Substitutions in a minibinder against a DUF4312 family protein

The target is a DUF4312 family protein from Eubacteriales, or possibly one domain of it. Its site is a helical face and the neighboring strands, with hydrophobic residues bordered by charged ones.

Target sequence: MDRKQLMEKTRRSLTASGIGKTKDEAFGKALEAMRKQVYKDVEGMILKMEPLEVYLDEVHEEKEIEKFLFLFMPREKWTYKMTFTFVVEISYIARMN

Starting binder, 90 residues: MKLLKFSVTLYIEDKNGKYRTLKREVEVENADAKEIIKKVVDNDDSFILLELQVYENEDDIFVASMKILEKDDDGKYTLQDVFVFIVPIN

A model of the two together, with the target as the first chain:
């Protein structure tokens, strides 16, 4: 009986965004979103996820404007939304249905 | 001589497939992601750098991935896959 290779590899390109008070927080959220999408998209047991390329597609900055009727000093709050594209190579064992 | 300051965040996958984070600040002479990362890893006795890939970006933001050996409390090393996020700070 010949041995069978069960591991498959696929390359996926995934765009994910994150929102945070800092750019690193936004990146961390985008990374988590990318990982969740990989586990949804790949039917099987994931053995390895290897990043091949990472692109920063967009940085969006939003300033929250607050009225200062009860405060003496001006206050500005910044929110960052960052969008990344991750190209990953996924090694997995396909689900046998 | 003027030094550049960077915030470096490591996203390390734990046993459960979740990321734990470590944040460091470093000062370097050049905006070179490889030198920044080596300085962070070399300053920590628990890390040995095995592989490093830098993804080029504009605006002095760097993303990288690396493989490290991380020393646990028993003195054993485990292989870790790490994402690195680098931003300049003043």

All structures and changes in binding described here come from computation, and none from measurement. Each mutant is compared with the parent sequence, meaning the best design up to that point. Substitutions are always in the binder.

1. What does K15D+Y55V do to the starting binder? Predicted affinity decreases sharply. In the parent sequence, binder Y55, on strand 3, lies against target L52, E53 and V54 and hydrogen-bonds to the backbone of target P51, while binder K15 has no steady partner. The mutant cannot be placed reliably. Valine's shorter reach and lack of a hydroxyl are a plausible cause, and neither substitution is kept.

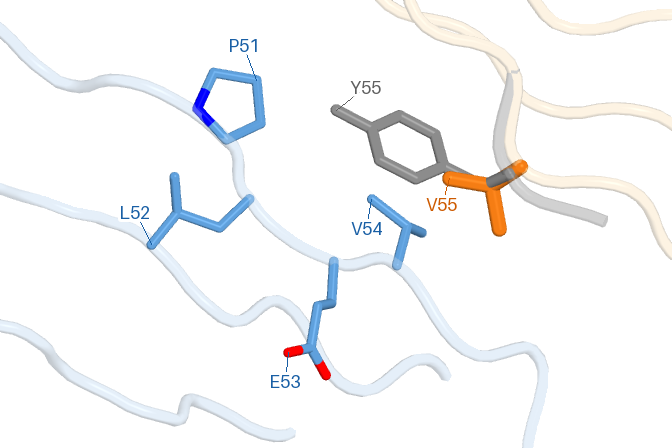
Y55V near target P51, L52, E53 and V54, with the mutant laid onto the earlier pose, the old side chain gray, the new one orange and target residues blue. Dashes in these pictures mark polar contacts in a single prediction; the text follows the consensus of the predictions, so the two can differ.

2. How does Y55N+S65N fare? It is predicted to bind more weakly. Binder S65, on strand 4, only grazes target P51, so Y55 has more to lose. Asparagine can hydrogen-bond but offers no broad ring to lay against the target strand. The model settles on no clear arrangement, and the two effects cannot be separated.

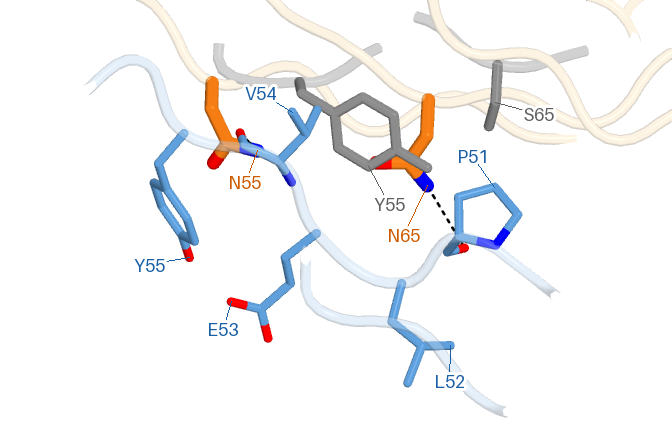
Y55N+S65N beside target residues P51 to Y55.

3. What about S65V alone? This mutant comes out behind in the prediction. Valine turns serine's light touch on target P51 into packing against P51, L52 and E53, but binder Q53 and Y55 lose their hydrogen bonds to that stretch of backbone. The branched side chain seems to displace its neighbors, at a cost the added packing does not repay.

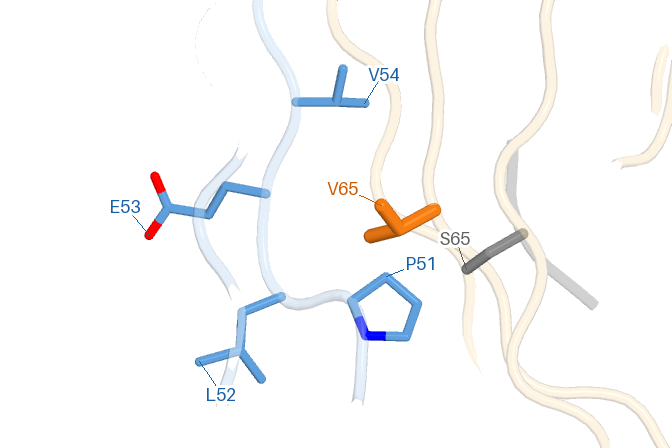
S65V with target P51, L52, E53 and V54.

4. Does Y11N+S65T help or hurt? It is much less likely to bind, by the model. Binder Y11, on strand 1, covers F27, G28 and L31 of the target helix and hydrogen-bonds to the backbone of target D24. No dependable pose emerges for the mutant. Asparagine probably leaves that hydrophobic patch uncovered, though threonine also puts a branch at position 65, beside target P51.

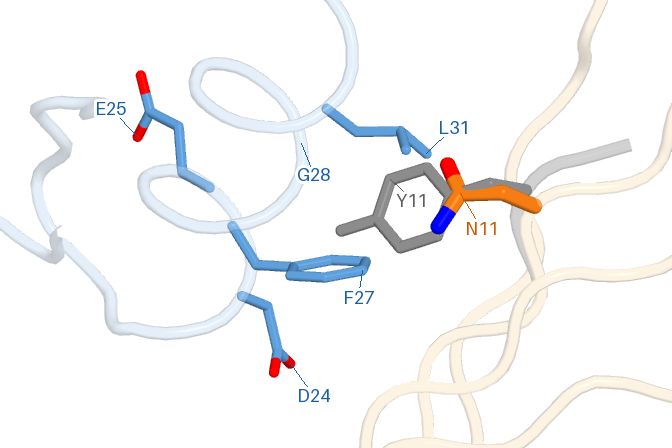
Y11N near target D24, F27, G28 and L31.

5. What follows from Y11I+F85Q? Predicted affinity falls steeply. Binder F85, on strand 5, rests on target K23, D24, F27 and M82, so this pair removes two of the rings around target F27. Isoleucine is hydrophobic but not flat, and glutamine is polar. Either could explain why the model finds no convincing complex.

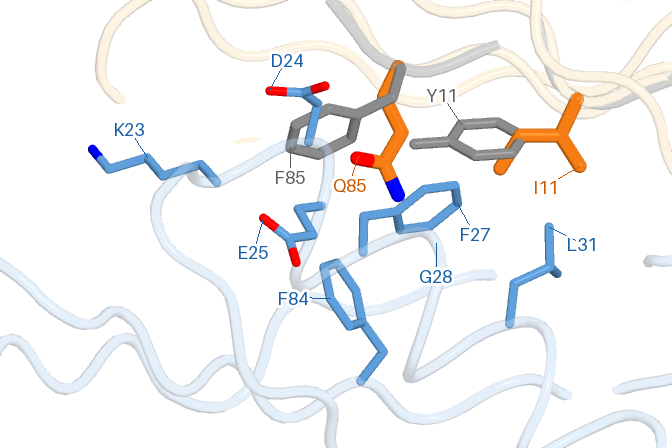
Y11I+F85Q laid onto the earlier pose, near target K23, D24, F27, G28 and L31.

6. Where does Y55V+V63L+V87E land? It comes out far behind in the prediction. Besides removing the tyrosine on the target strand, it lengthens binder V63, which touches target F27 and V54, and puts a charge at position 87, which brushes target K23. Its placement is uncertain. Y55V is shared with mutant 1, making it the leading suspect.

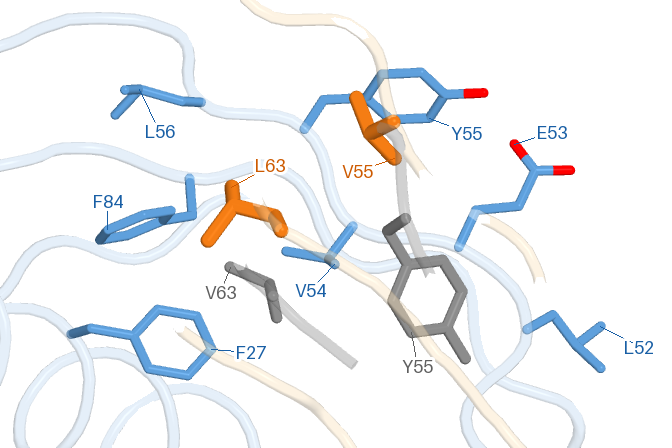
Y55V+V63L near target F27, V54, L56 and F84.

7. What is the effect of E56Q+V63L? The mutant is predicted to bind more tightly. On strand 4, leucine keeps valine's contact with target F27 and trades V54 for F84, while binder F83 gains target F86. Binder Q56, in a loop, just reaches target L56, where glutamate had no steady contact. Better filling of the hydrophobic space between helix and strands is a likely reason, though neither substitution is isolated. Both enter the parent sequence.

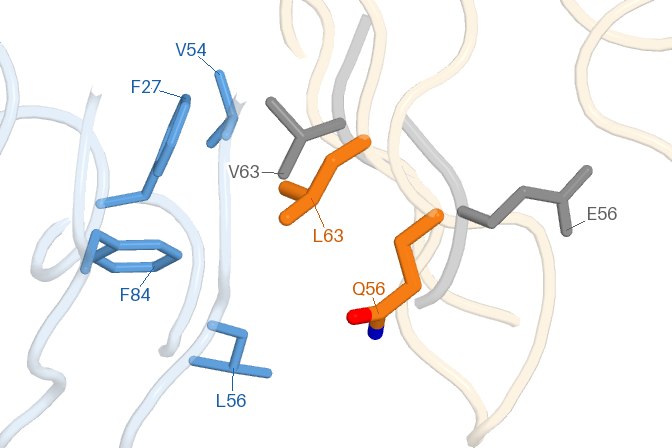
E56Q+V63L with target F27, V54, L56 and F84.

8. How does E13Q+Q53R compare? Predicted affinity decreases greatly. Binder E13, on strand 1, forms a salt bridge with target R35, whereas neutral glutamine only skims R35, Y39 and M49. Binder R53 gains a salt bridge to target E50, and its hydrogen bond goes to the backbone of target P51 instead of L52. The new charge pair apparently cannot replace the old one, though arginine may carry its own cost.

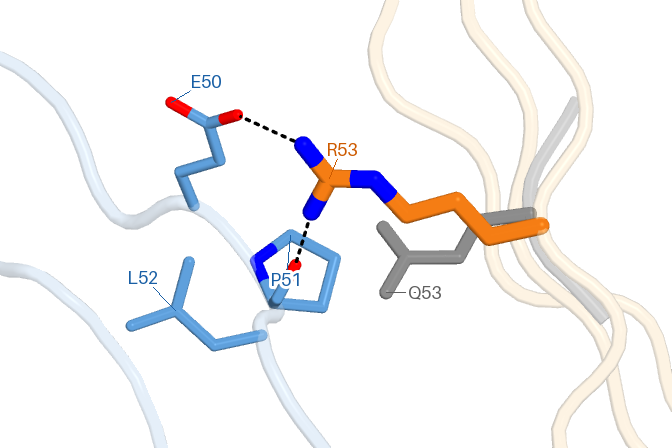
Q53R beside target E50, P51 and L52.

9. What happens with G17Y? Predicted affinity increases. This loop glycine makes only glancing contact with target E32 and R35. Tyrosine lies against target K36, and the backbone of binder K18 gains a hydrogen bond to target R35. A ring suits the long hydrocarbon stems of lysine and arginine, which may explain the gain. G17Y is carried forward.

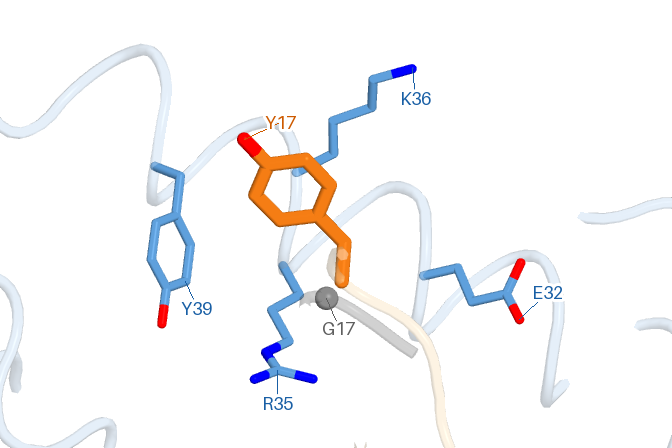
G17Y with target E32, R35, K36 and Y39.

10. And T9E+E13S? It is predicted to bind far more weakly. Binder S13 still hydrogen-bonds to target R35, but the salt bridge is gone, as is the bond from binder D14's backbone to R35. On the same strand, E9 presses a negative charge against target D24, which threonine hardly touched. Lost attraction and added repulsion may both contribute.

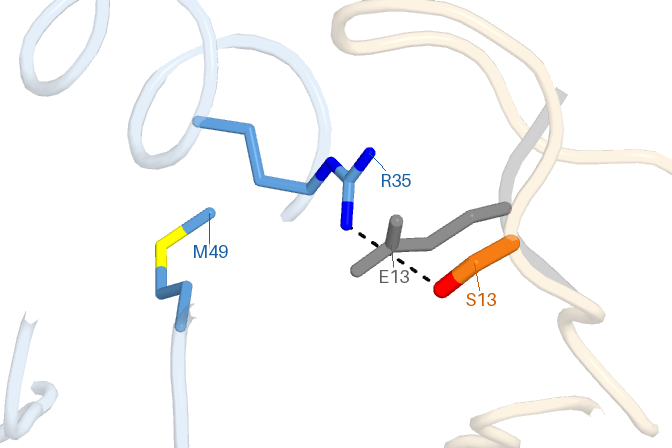
E13S near target R35 and M49.

11. What comes of Y17G+Y55F? The mutant is less likely to bind, by the model. Glycine gives up the contact with target K36, and binder K18 loses its backbone bond to target R35. Binder F55 covers target P51 through V54 but has no hydroxyl for the P51 backbone. Undoing G17Y could account for the decline, so the hydroxyl's value remains unclear.

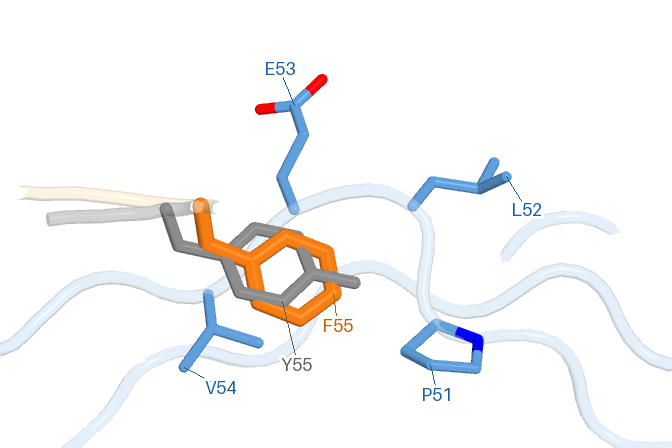
Y55F beside target P51, L52, E53 and V54.

12. How does the binder respond to Y11K+F83D? Predicted affinity drops heavily. Binder F83, on strand 5, sits against target F27, L31, P51 and F86, and binder Y11 shares F27 and L31. Charged groups are costly to bury on such a hydrophobic surface, which probably explains why no trustworthy pose is found.

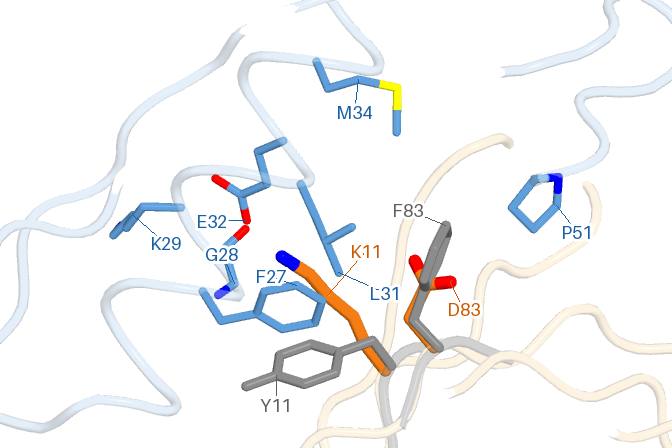
Y11K+F83D laid onto the earlier pose, near target F27, G28, L31, M34 and P51.

13. What does Y11F+N16D+V87E bring? It comes out ahead in the prediction. Binder F11 stays on target F27, G28 and L31 and packs against D24 in place of tyrosine's backbone hydrogen bond, while binder T9 now hydrogen-bonds to target D24. Position 16 has no steady contact before or after, and binder E87 sits near the like charge of target D24. The ring at 11 appears to matter more than its hydroxyl, but no single substitution can be credited. All three join the parent sequence.

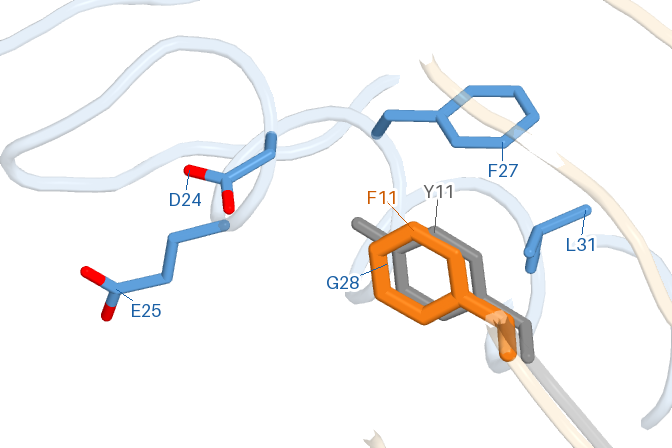
Y11F with target D24, F27, G28 and L31.

14. How does E13F+Y17G+I89L perform? It is predicted to bind more weakly. Binder F13 rests on target L31 and R35 but cannot form glutamate's salt bridge. Glycine abandons target K36 and Y39, which Y17 now covers along with R35, and the backbone bonds from binder D14 and K18 to R35 disappear. Position 89 has no steady contact, so the loosened hold on R35 is the likelier cause.

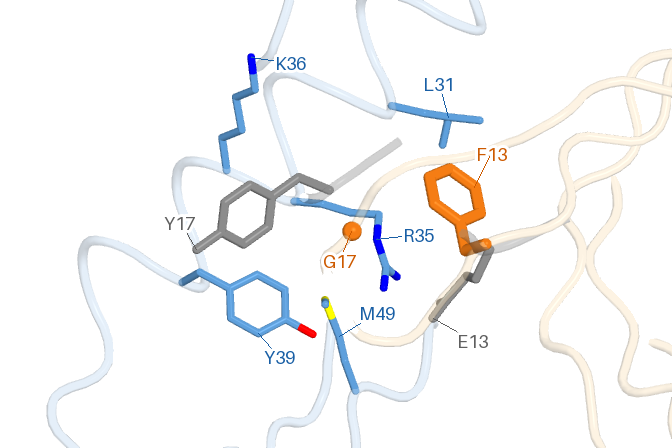
E13F+Y17G near target L31, R35, K36 and Y39.

15. What is the result of E13F+V82A? Predicted affinity decreases. Binder Y17 is retained, yet the salt bridge and the D14 and K18 backbone bonds to target R35 are again lost. New bonds from binder D16's backbone to target R35 and Y39 do not seem to compensate. Binder position 82 makes no steady contact as valine or alanine.

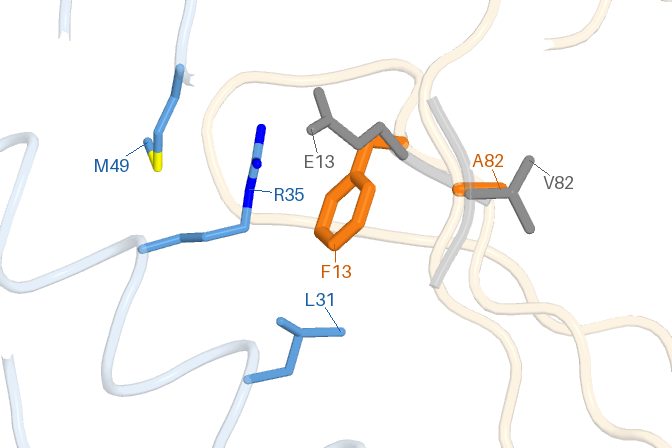
E13F+V82A, with target L31, R35 and M49.

16. Where does Y17G+L52A stand? It comes out behind in the prediction. Binder E13 is retained, but without the ring on target R35, K36 and Y39, binder D14 and K18 still lose their bonds to R35. This suggests that tyrosine steadies the loop. Binder position 52 has no steady target contact, though alanine could affect the binder's own fold.

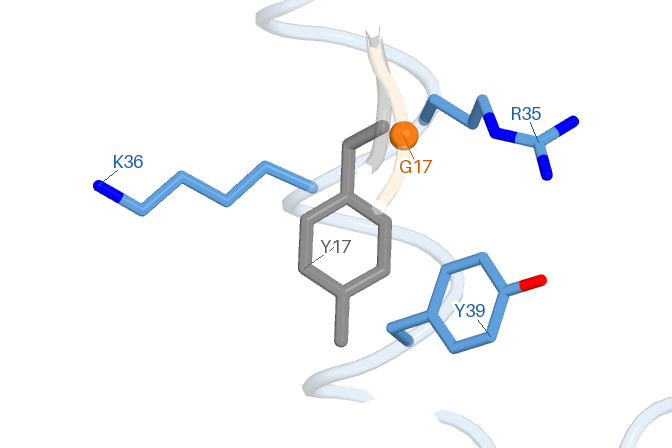
Y17G beside target R35, K36 and Y39.

17. What do E13F+Y55V do together? The mutant is far less likely to bind, by the model. Binder F13 again forfeits the salt bridge to target R35. Binder V55 keeps target V54 and touches the target's own Y55, but leaves E53. The drop exceeds that of the other E13F mutants, pointing to a separate cost for losing the ring at 55.

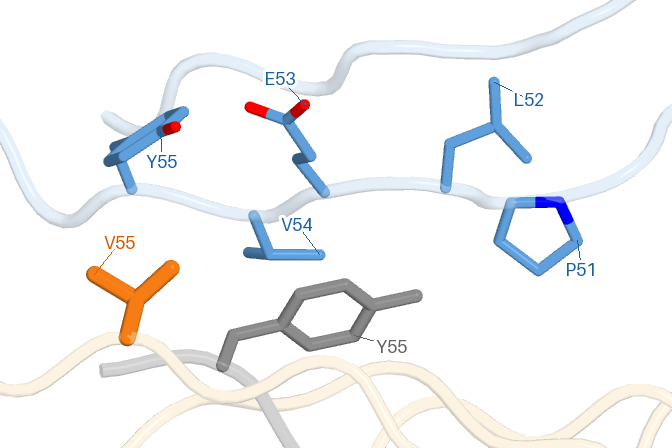
Y55V beside target residues P51 to Y55.

18. What does E13F do by itself? It is predicted to bind more weakly. Phenylalanine packs on target L31 and R35, but the salt bridge and the backbone bonds from binder D14 and K18 to R35 are lost. Since glutamine and serine also appear only in weaker predictions, this position seems to need its negative charge.

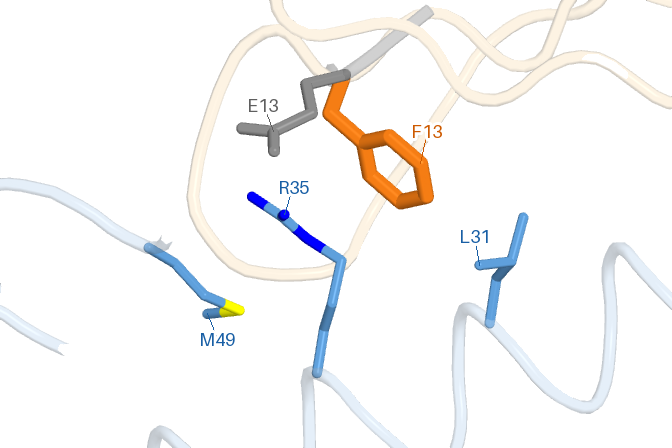
E13F with target L31, R35 and M49.

19. What does K15D do by itself? Predicted affinity is about unchanged, and the parent sequence stays. Neither lysine nor aspartate makes a steady target contact, and the only loss is binder Y19's packing on target E32. Although the background differs, this supports Y55V as the cause of the drop in mutant 1.

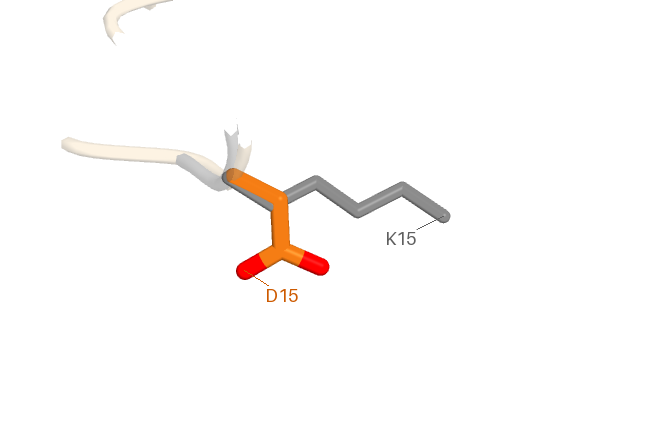
K15D, with no target residue close enough to be drawn.

The best design overall is mutant 13, which carries Y11F+N16D+G17Y+E56Q+V63L+V87E. It is predicted to bind far more tightly than the starting binder, and its interface is modelled with confidence.

Final sequence: MKLLKFSVTLFIEDKDYKYRTLKREVEVENADAKEIIKKVVDNDDSFILLELQVYQNEDDIFLASMKILEKDDDGKYTLQDVFVFIEPIN

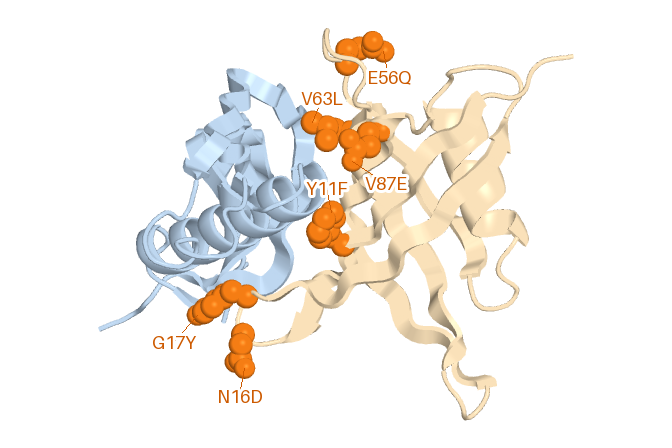
The final complex, with the target pale blue, the binder pale orange and side chains that differ from the start as orange spheres.

The predictions favor a hydrophobic center around target F27 and L31, with aromatic rings at binder positions 11, 83 and 85 and leucine at 63 reaching target F84. Around target R35, they favor glutamate at binder position 13 for the salt bridge and tyrosine at 17 to cover R35, K36 and Y39. Along the target strand from P51 to V54, they favor tyrosine at binder position 55, glutamine at 53 and a small serine at 65. The salt bridges from binder K23 to target D24 and binder K67 to target E50 are present in the final design but untested.

The predictions argue against replacing the central rings with smaller or charged side chains, removing the charge at 13, returning to glycine at 17 or enlarging 65. Added contacts are no sure gain when they cost an existing salt bridge or backbone hydrogen bond.